# Minibinder designs against a Flavobacteriaceae DUF4252 domain-containing protein

Target sequence: MKKIISLIAILFITINTTAQIKEVSIDSKKNTKKTVRISNINLLGNLIGQLNKESNKDFYSMSYKDFKNTDQSDIKTFAIGNKETVKQYRDIMLTMILNKTNEKTIELEGNTISFKRKSNSIETLITNKDGKTSKMKWITKKHINILFPANKLN

Starting binder: SLEDIVDAIVEEKKDLAPEDIFEAAMNFNDIYQAIKSSGDGGSEEAQAILALLLEVKKRLMAIVYEKEN

Computed backbone of the complex, before any changes:
Amino acid sequence: MKKIISLIAILFITINTTAQIKEVSIDSKKNTKKTVRISNINLLGNLIGQLNKESNKDFYSMSYKDFKNTDQSDIKTFAIGNKETVKQYRDIMLTMILNKTNEKTIELEGNTISFKRKSNSIETLITNKDGKTSKMKWITKKHINILFPANKLN
Amino acid sequence: SLEDIVDAIVEEKKDLAPEDIFEAAMNFNDIYQAIKSSGDGGSEEAQAILALLLEVKKRLMAIVYEKEN
Repeated sequence: MKKIISLIAILFITINTTAQIKEVSIDSKKNTKKTVRISNINLLGNLIGQLNKESNKDFYSMSYKDFKNTDQSDIKTFAIGNKETVKQYRDIMLTMILNKTNEKTIELEGNTISFKRKSNSIETLITNKDGKTSKMKWITKKHINILFPANKLN
Repeated sequence: SLEDIVDAIVEEKKDLAPEDIFEAAMNFNDIYQAIKSSGDGGSEEAQAILALLLEVKKRLMAIVYEKEN
């Protein structure tokens, strides 16, 4: 108990400092002049999510490791749209968490996006035009706000 | 010991639903990344904490995978 409490106190202090540092994007080898990484989250080499913007166009996309399998190199991308669409996309998930909505499905840029809430987390299934499905892992309100940072979308 | 701390954390979380275990792994990952990015993670204490967090992340994710089959 003492060891856990001491570790928690150290972690709490670090968390308060991290909020500002976490917004600094990690440059990826996939970043080209055509696209810019707005935000990303990685866990043990798995891309949980990465918001991309085209450099000279108001157009955003989401890249992620497909969690239907264990292959860390299996990266998928779906188009979201302009900045207003990105904000609406974020708000769908935040509203589902707030209102405890279990499921919601939208059509987005030719893909079917199915959001499923479990507890305080949103899992996303993406079905492309060919009917192939892939999966983004659960993200909470905290991580939704990291992926869709207000200061870069306002 | 650090192993005892890791064991205690994992024991506390292991019976949760897999989405809640995954949330815990993500929260520990946030702390891990913050320490790595703080610019002075080279101290013995920082390195010990990073090793602990890495092991917690790995063990929690193994449980998530097992529960999802």

All structures and binding outcomes here are computed predictions, with no assay behind them.

## 1. p.Ser1Gly/p.Ile9Tyr

Binder Ser1, in a loop, and Ile9, in helix 1, make no steady contact with the target. Replacing them is predicted to be harmful. Neither new residue gains a stable contact, so the interface offers no explanation. The starting binder remains the parent sequence.

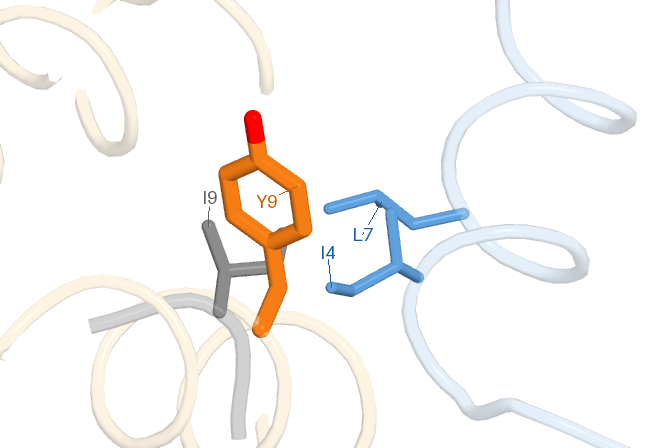
p.Ile9Tyr is shown with the old side chain in gray, the new one in orange and target Ile4 and Leu7 in blue. Each close-up shows one of several predicted models, with close polar atoms joined by dashes; the text counts only contacts that most of the models share.

## 2. p.Met26Leu/p.Lys58Arg

Binder Met26, in helix 2, packs against target Ile41, Leu43, Ile48 and His143, while Lys58, in helix 3, rests on target Leu44. The predicted effect is positive, and this design becomes the parent sequence. Leu26 touches only Leu43 and His143, and Arg58 stays on Leu44. Leucine may suit this hydrophobic patch by being less flexible than methionine, but either edit could be responsible.

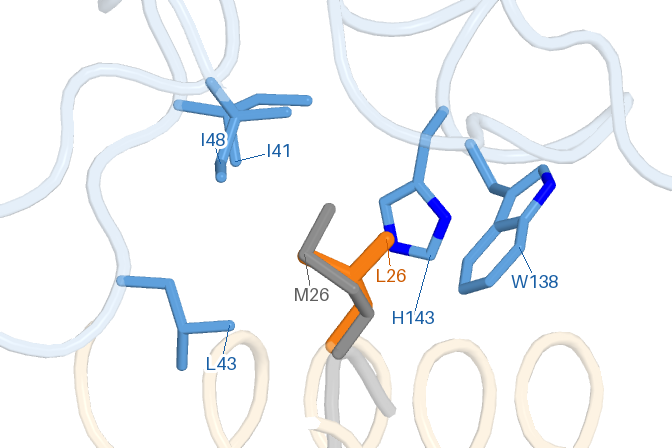
p.Met26Leu with target Ile41, Leu43, Ile48 and His143.

## 3. p.Phe22Asp/p.Asn29Met

In binder helix 2, Phe22 lies against target Leu43, Lys137 and Trp138. Binder Asn29 hydrogen-bonds to the backbone of target Asn42 and touches Leu43. The pair is predicted to be very harmful, and no reliable binding pose emerges. Aspartate puts a charge where a ring covered nonpolar surface, and methionine cannot replace the hydrogen bond; either could be costly.

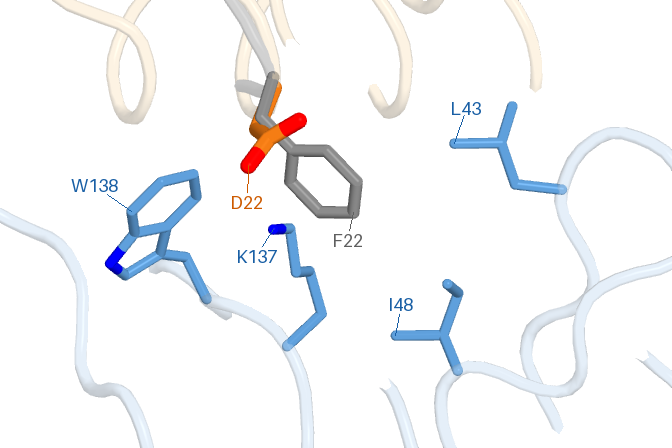
p.Phe22Asp, overlaid on the parent pose, with target Leu43, Lys137 and Trp138.

## 4. p.Glu19Leu/p.Met61Trp

Binder Glu19, in helix 2, contacts target Lys118 and Trp138, and Met61, in helix 3, covers target Leu43 and Leu44. The predicted effect is strongly negative. Both replacements keep those partners, with Leu19 adding target Ser121 and Trp61 adding target Phe67 and Lys137. However, the binder shifts and its Pro18 leaves Trp138. The bulky tryptophan may be forcing a poorer fit despite the extra contacts.

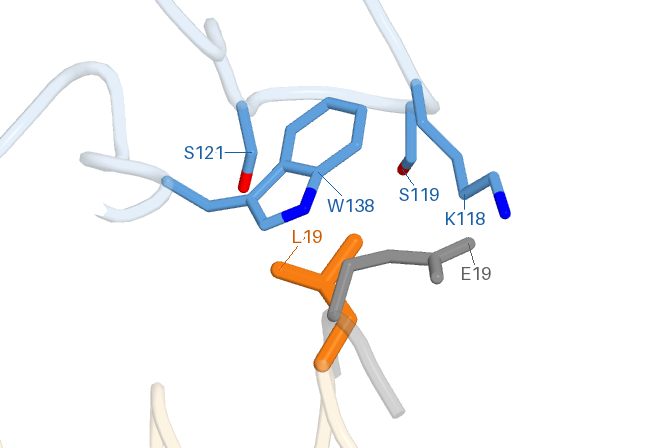
p.Glu19Leu with target Lys118, Ser121 and Trp138.

## 5. p.Pro18Asp/p.Asp30Glu

Binder Pro18, early in helix 2, sits against target Trp138. Farther along, Asp30 forms a salt bridge with target Lys142 and a hydrogen bond with target His143. These edits are predicted to be highly harmful, leaving the placement of the binder uncertain. Glutamate preserves the charge at position 30, so losing proline's nonpolar contact with tryptophan may be the greater cost.

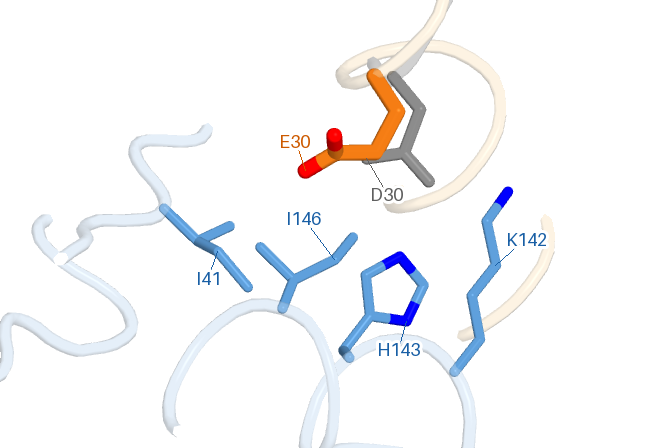
p.Asp30Glu, overlaid on the parent pose, with target Lys142 and His143.

## 6. p.Phe22Val/p.Lys57Arg

Binder Phe22 spans target Leu43, Lys137 and Trp138, and binder Lys57, in helix 3, lies along target Leu43 and Leu44. A large negative effect is predicted, with no dependable pose. Valine is hydrophobic but probably too short to replace the ring, and its branching is less suited to a helix. Arginine may also contribute.

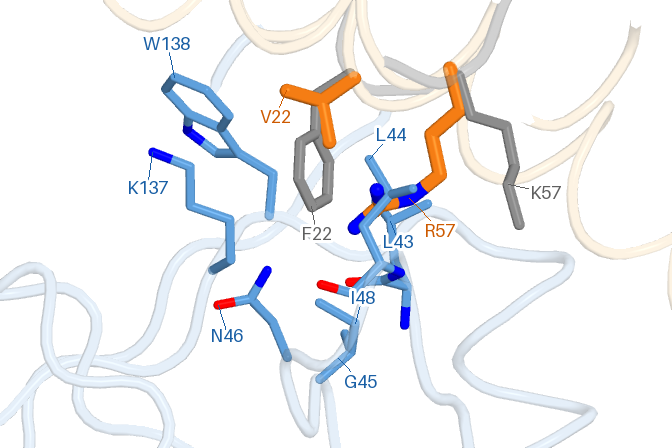
p.Phe22Val/p.Lys57Arg, overlaid on the parent pose, with target Leu43, Leu44, Lys137 and Trp138.

## 7. p.Asp30Pro/p.Met61Leu

Binder Asp30 pairs with target Lys142 and His143, while binder Met61 packs against target Leu43 and Leu44. The combination is predicted to be very harmful, and the complex cannot be modelled with confidence. Proline removes the charged group and could distort helix 2, which may mask whatever leucine does at position 61.

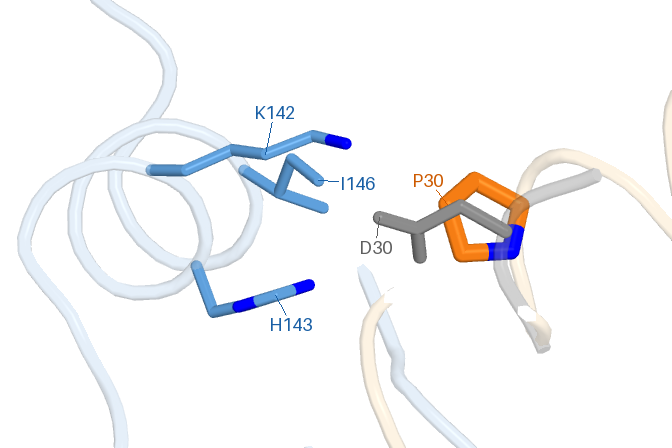
p.Asp30Pro, overlaid on the parent pose, with target Lys142 and His143.

## 8. p.Leu54Ala/p.Lys57Arg

In binder helix 3, Leu54 grazes target Leu44, and Lys57 contacts both Leu43 and Leu44. Here the predicted effect is negative. Arg57 keeps both partners, but Ala54 has no steady contact and binder Arg58 comes off Leu44. Thinner coverage of that leucine is a plausible cause. Since a pose survives with Arg57, valine looks the likelier reason for its loss in design 6.

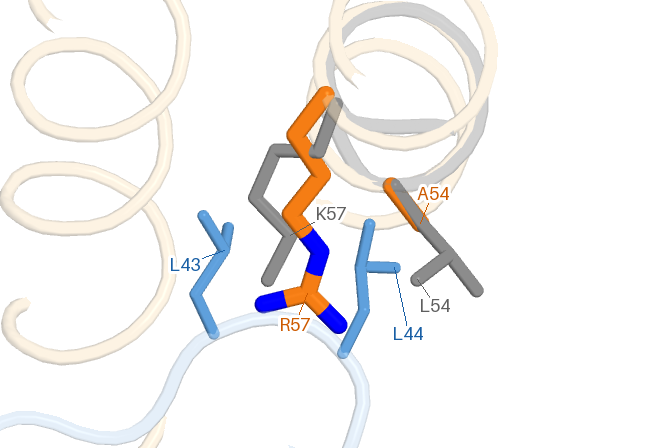
p.Leu54Ala/p.Lys57Arg, with the old binder overlaid on the new pose, beside target Leu43 and Leu44.

## 9. p.Glu19Gln/p.Asp20Ala

Binder Glu19 rests on target Lys118 and Trp138, and its neighbor Asp20 just brushes target Ser119. Changing both is predicted to be strongly harmful. Gln19 keeps its partners and adds hydrogen bonds to the Lys118 backbone and target Ser121, while Ala20 makes no lasting contact. The binder moves: its Glu23 bonds to Ser121 and its Ile31 meets target Ile15, but its Pro18 loses Trp138. Removing two negative charges near Lys118 may outweigh the new bonds.

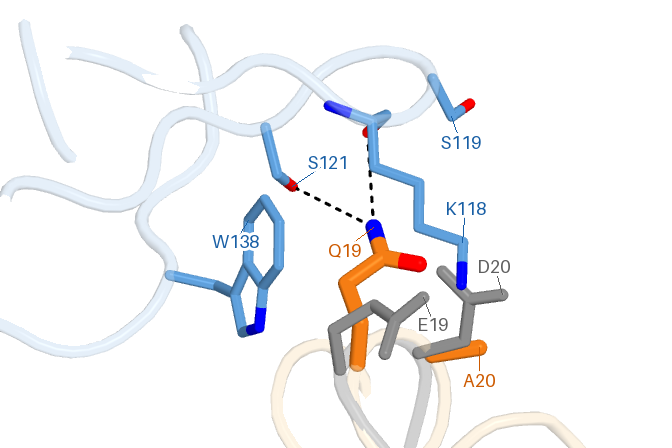
p.Glu19Gln/p.Asp20Ala, with the old binder overlaid on the new pose, beside target Lys118, Ser119, Ser121 and Trp138.

## 10. p.Asp20His/p.Leu26Asn

Binder Asp20 makes marginal contact with target Ser119, and binder Leu26 packs against target Leu43 and His143. The predicted effect is sharply negative, and no convincing pose is found. Asparagine is close to leucine in size but polar, so it probably suits the hydrophobic patch poorly. The lost charge at position 20 could also matter.

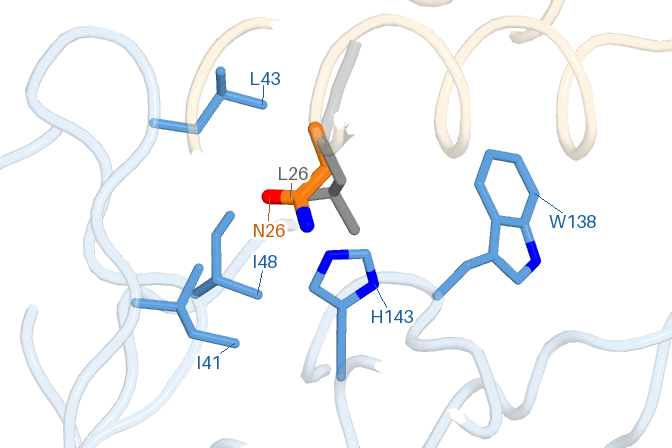
p.Leu26Asn, overlaid on the parent pose, with target Ile41, Leu43, Ile48 and His143.

## 11. p.Asn27His/p.Tyr65Asn

Binder Asn27, in helix 2, lightly touches target Lys142 and His143, while Tyr65, in helix 3, has no steady target partner. This design is predicted to be very harmful to binding. His27 makes the same faint contacts and Asn65 makes no stable ones, so the contacts do not account for the drop.

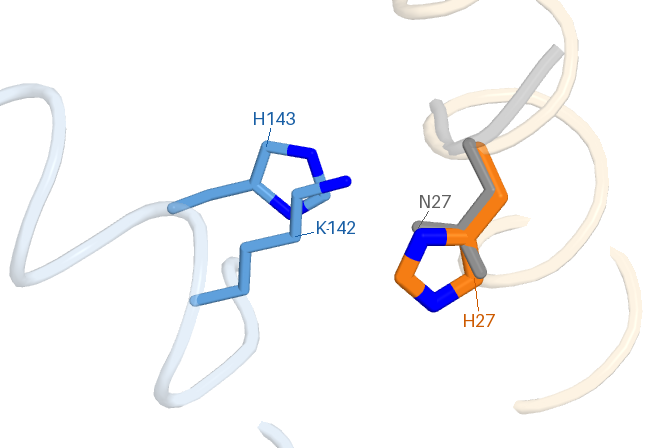
p.Asn27His with target Lys142 and His143.

## 12. p.Asn29Phe/p.Val64Leu

Binder Asn29 bonds to the backbone of target Asn42 and leans on Leu43. Binder Val64, in helix 3, skims target Lys137 and Trp138. The prediction is a large negative effect, without a trustworthy pose. Like methionine in design 3, phenylalanine cannot make the side-chain hydrogen bond, which suggests that this bond helps position the binder. A contribution from Leu64 cannot be excluded.

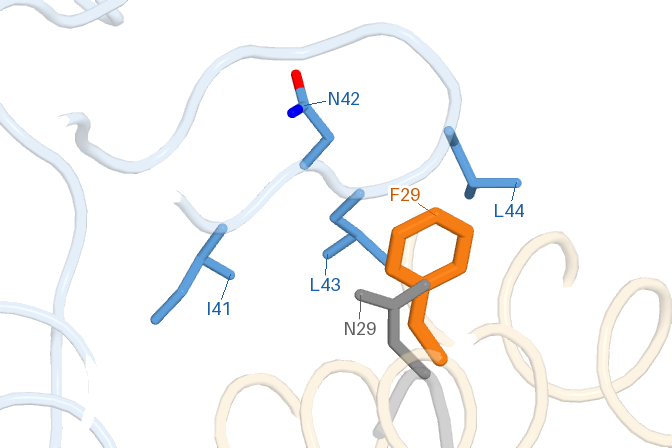
p.Asn29Phe, overlaid on the parent pose, with target Asn42 and Leu43.

## 13. p.Glu19Tyr/p.Asp20Glu

Binder Glu19 lies against target Lys118 and Trp138, with binder Asp20 just reaching target Ser119. The edits are predicted to be harmful. Tyr19 keeps both contacts, whereas Glu20 has no steady partner. The loss is smaller than in design 9, perhaps because one negative charge remains near Lys118.

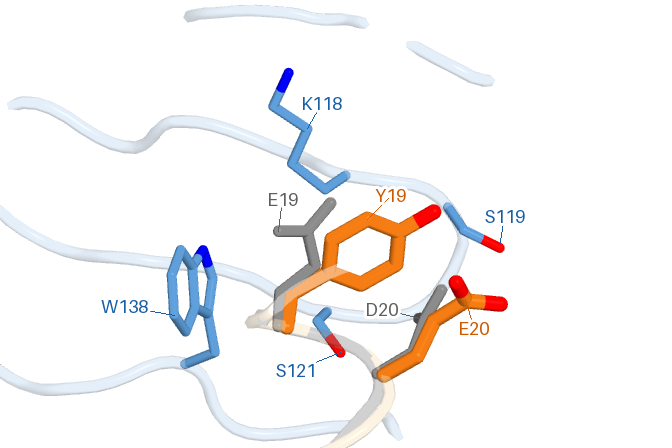
p.Glu19Tyr/p.Asp20Glu, with the old binder overlaid on the new pose, beside target Lys118, Ser119 and Trp138.

## 14. p.Lys13Tyr/p.Lys57Met

Binder Lys13, in helix 1, has no steady target contact, while binder Lys57 lies on target Leu43 and Leu44. The pair is predicted to be helpful, and this design becomes the parent sequence. Tyr13 gains no stable contact, and Met57 keeps both leucines. Methionine offers a long, flexible chain without a charge, which probably suits this nonpolar surface, although the two edits are not tested apart.

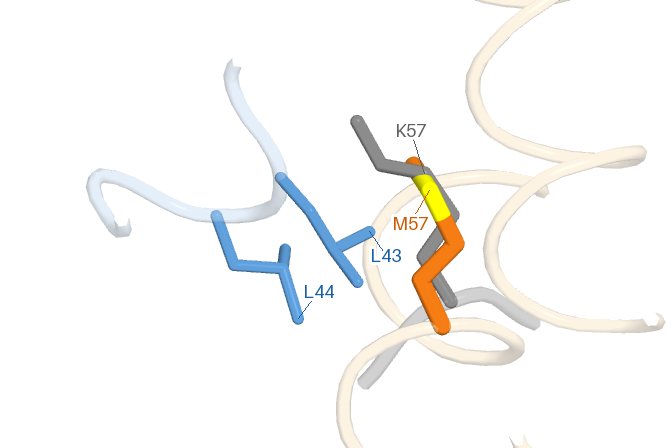
p.Lys57Met with target Leu43 and Leu44.

## 15. p.Met57Arg/p.Glu68Ser

Binder Met57 covers target Leu43 and Leu44. Near the end of helix 3, binder Glu68 forms a salt bridge with target Lys137 and touches Trp138, but also lies close to the like charge of target Glu123. The predicted effect is strongly negative, and the binder has no well-defined placement. Serine would relieve the repulsion but give up the salt bridge, while arginine returns a charge to the leucines. Both may contribute.

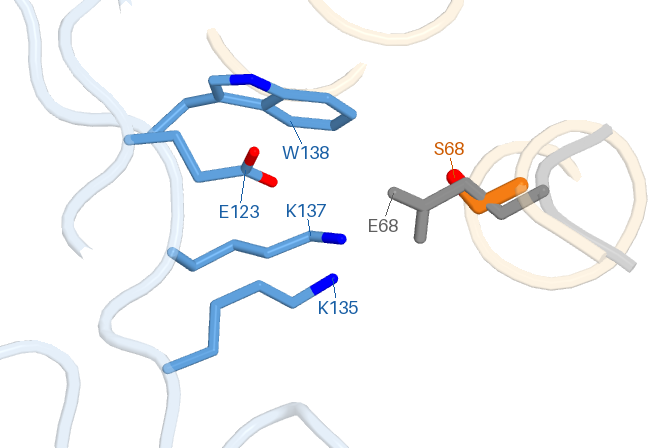
p.Glu68Ser, overlaid on the parent pose, with target Glu123, Lys137 and Trp138.

## 16. p.Phe22Tyr/p.Asp30Glu

Binder Phe22 contacts target Leu43, Lys137 and Trp138, and binder Asp30 engages target Lys142 and His143. Together the edits are predicted to be highly harmful. Both keep their partners; Tyr22 adds a hydrogen bond to the Trp138 backbone, and Glu30 reaches target Ile146. The pose shifts, bringing binder Leu26 onto Leu43 but pulling binder Pro18 and Glu19 off Trp138 and Asp20 off target Ser119. The longer side chains may displace the start of helix 2.

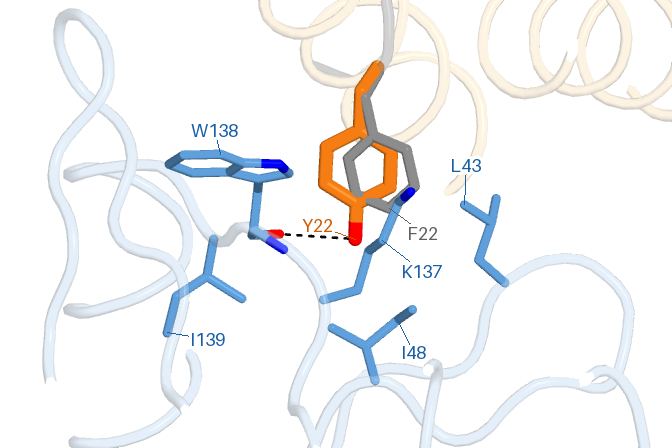
p.Phe22Tyr, with the old binder overlaid on the new pose, beside target Leu43, Lys137 and Trp138.

## Final sequence and target preferences

Design 14 is the best overall, carrying p.Lys13Tyr/p.Met26Leu/p.Lys57Met/p.Lys58Arg. Its interface is modelled with confidence, and it is predicted to bind far better than the starting binder.

Final binder: SLEDIVDAIVEEYKDLAPEDIFEAALNFNDIYQAIKSSGDGGSEEAQAILALLLEVMRRLMAIVYEKEN

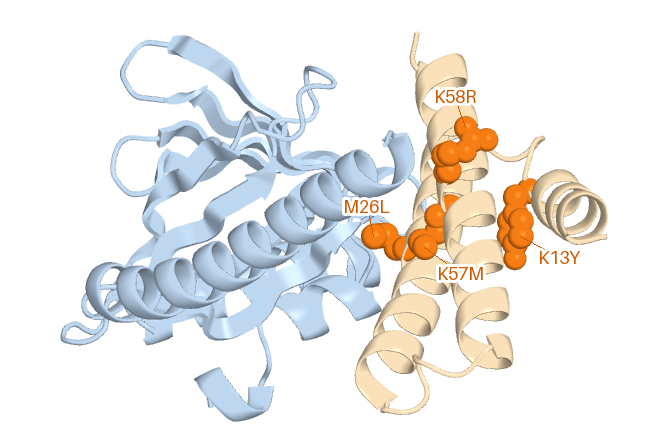
The final complex, with the target in pale blue, the binder in pale orange and side chains that differ from the start as orange spheres.

Because every design pairs two edits, preferences at single positions are inferences. The predictions favor an interface built on binder helices 2 and 3, with nonpolar side chains at its center: Phe22 against target Leu43, Lys137 and Trp138, Leu26 against target His143, Met57 and Met61 over target Leu43 and Leu44, and Pro18 on Trp138.

Around that center, they favor keeping binder Asn29 for the backbone of target Asn42, Asp30 for target Lys142 and His143, Glu68 for target Lys137, and the acidic Glu19 and Asp20 near target Lys118 and Ser119.

The predictions argue against replacing Phe22, even with tyrosine, and against a polar residue at binder position 26, a hydrophobic one at 29, proline at 30 or arginine at 57. Extra contacts are not enough: all three designs that gain them while shifting the binder and separating its Pro18 from target Trp138 are predicted to bind far worse.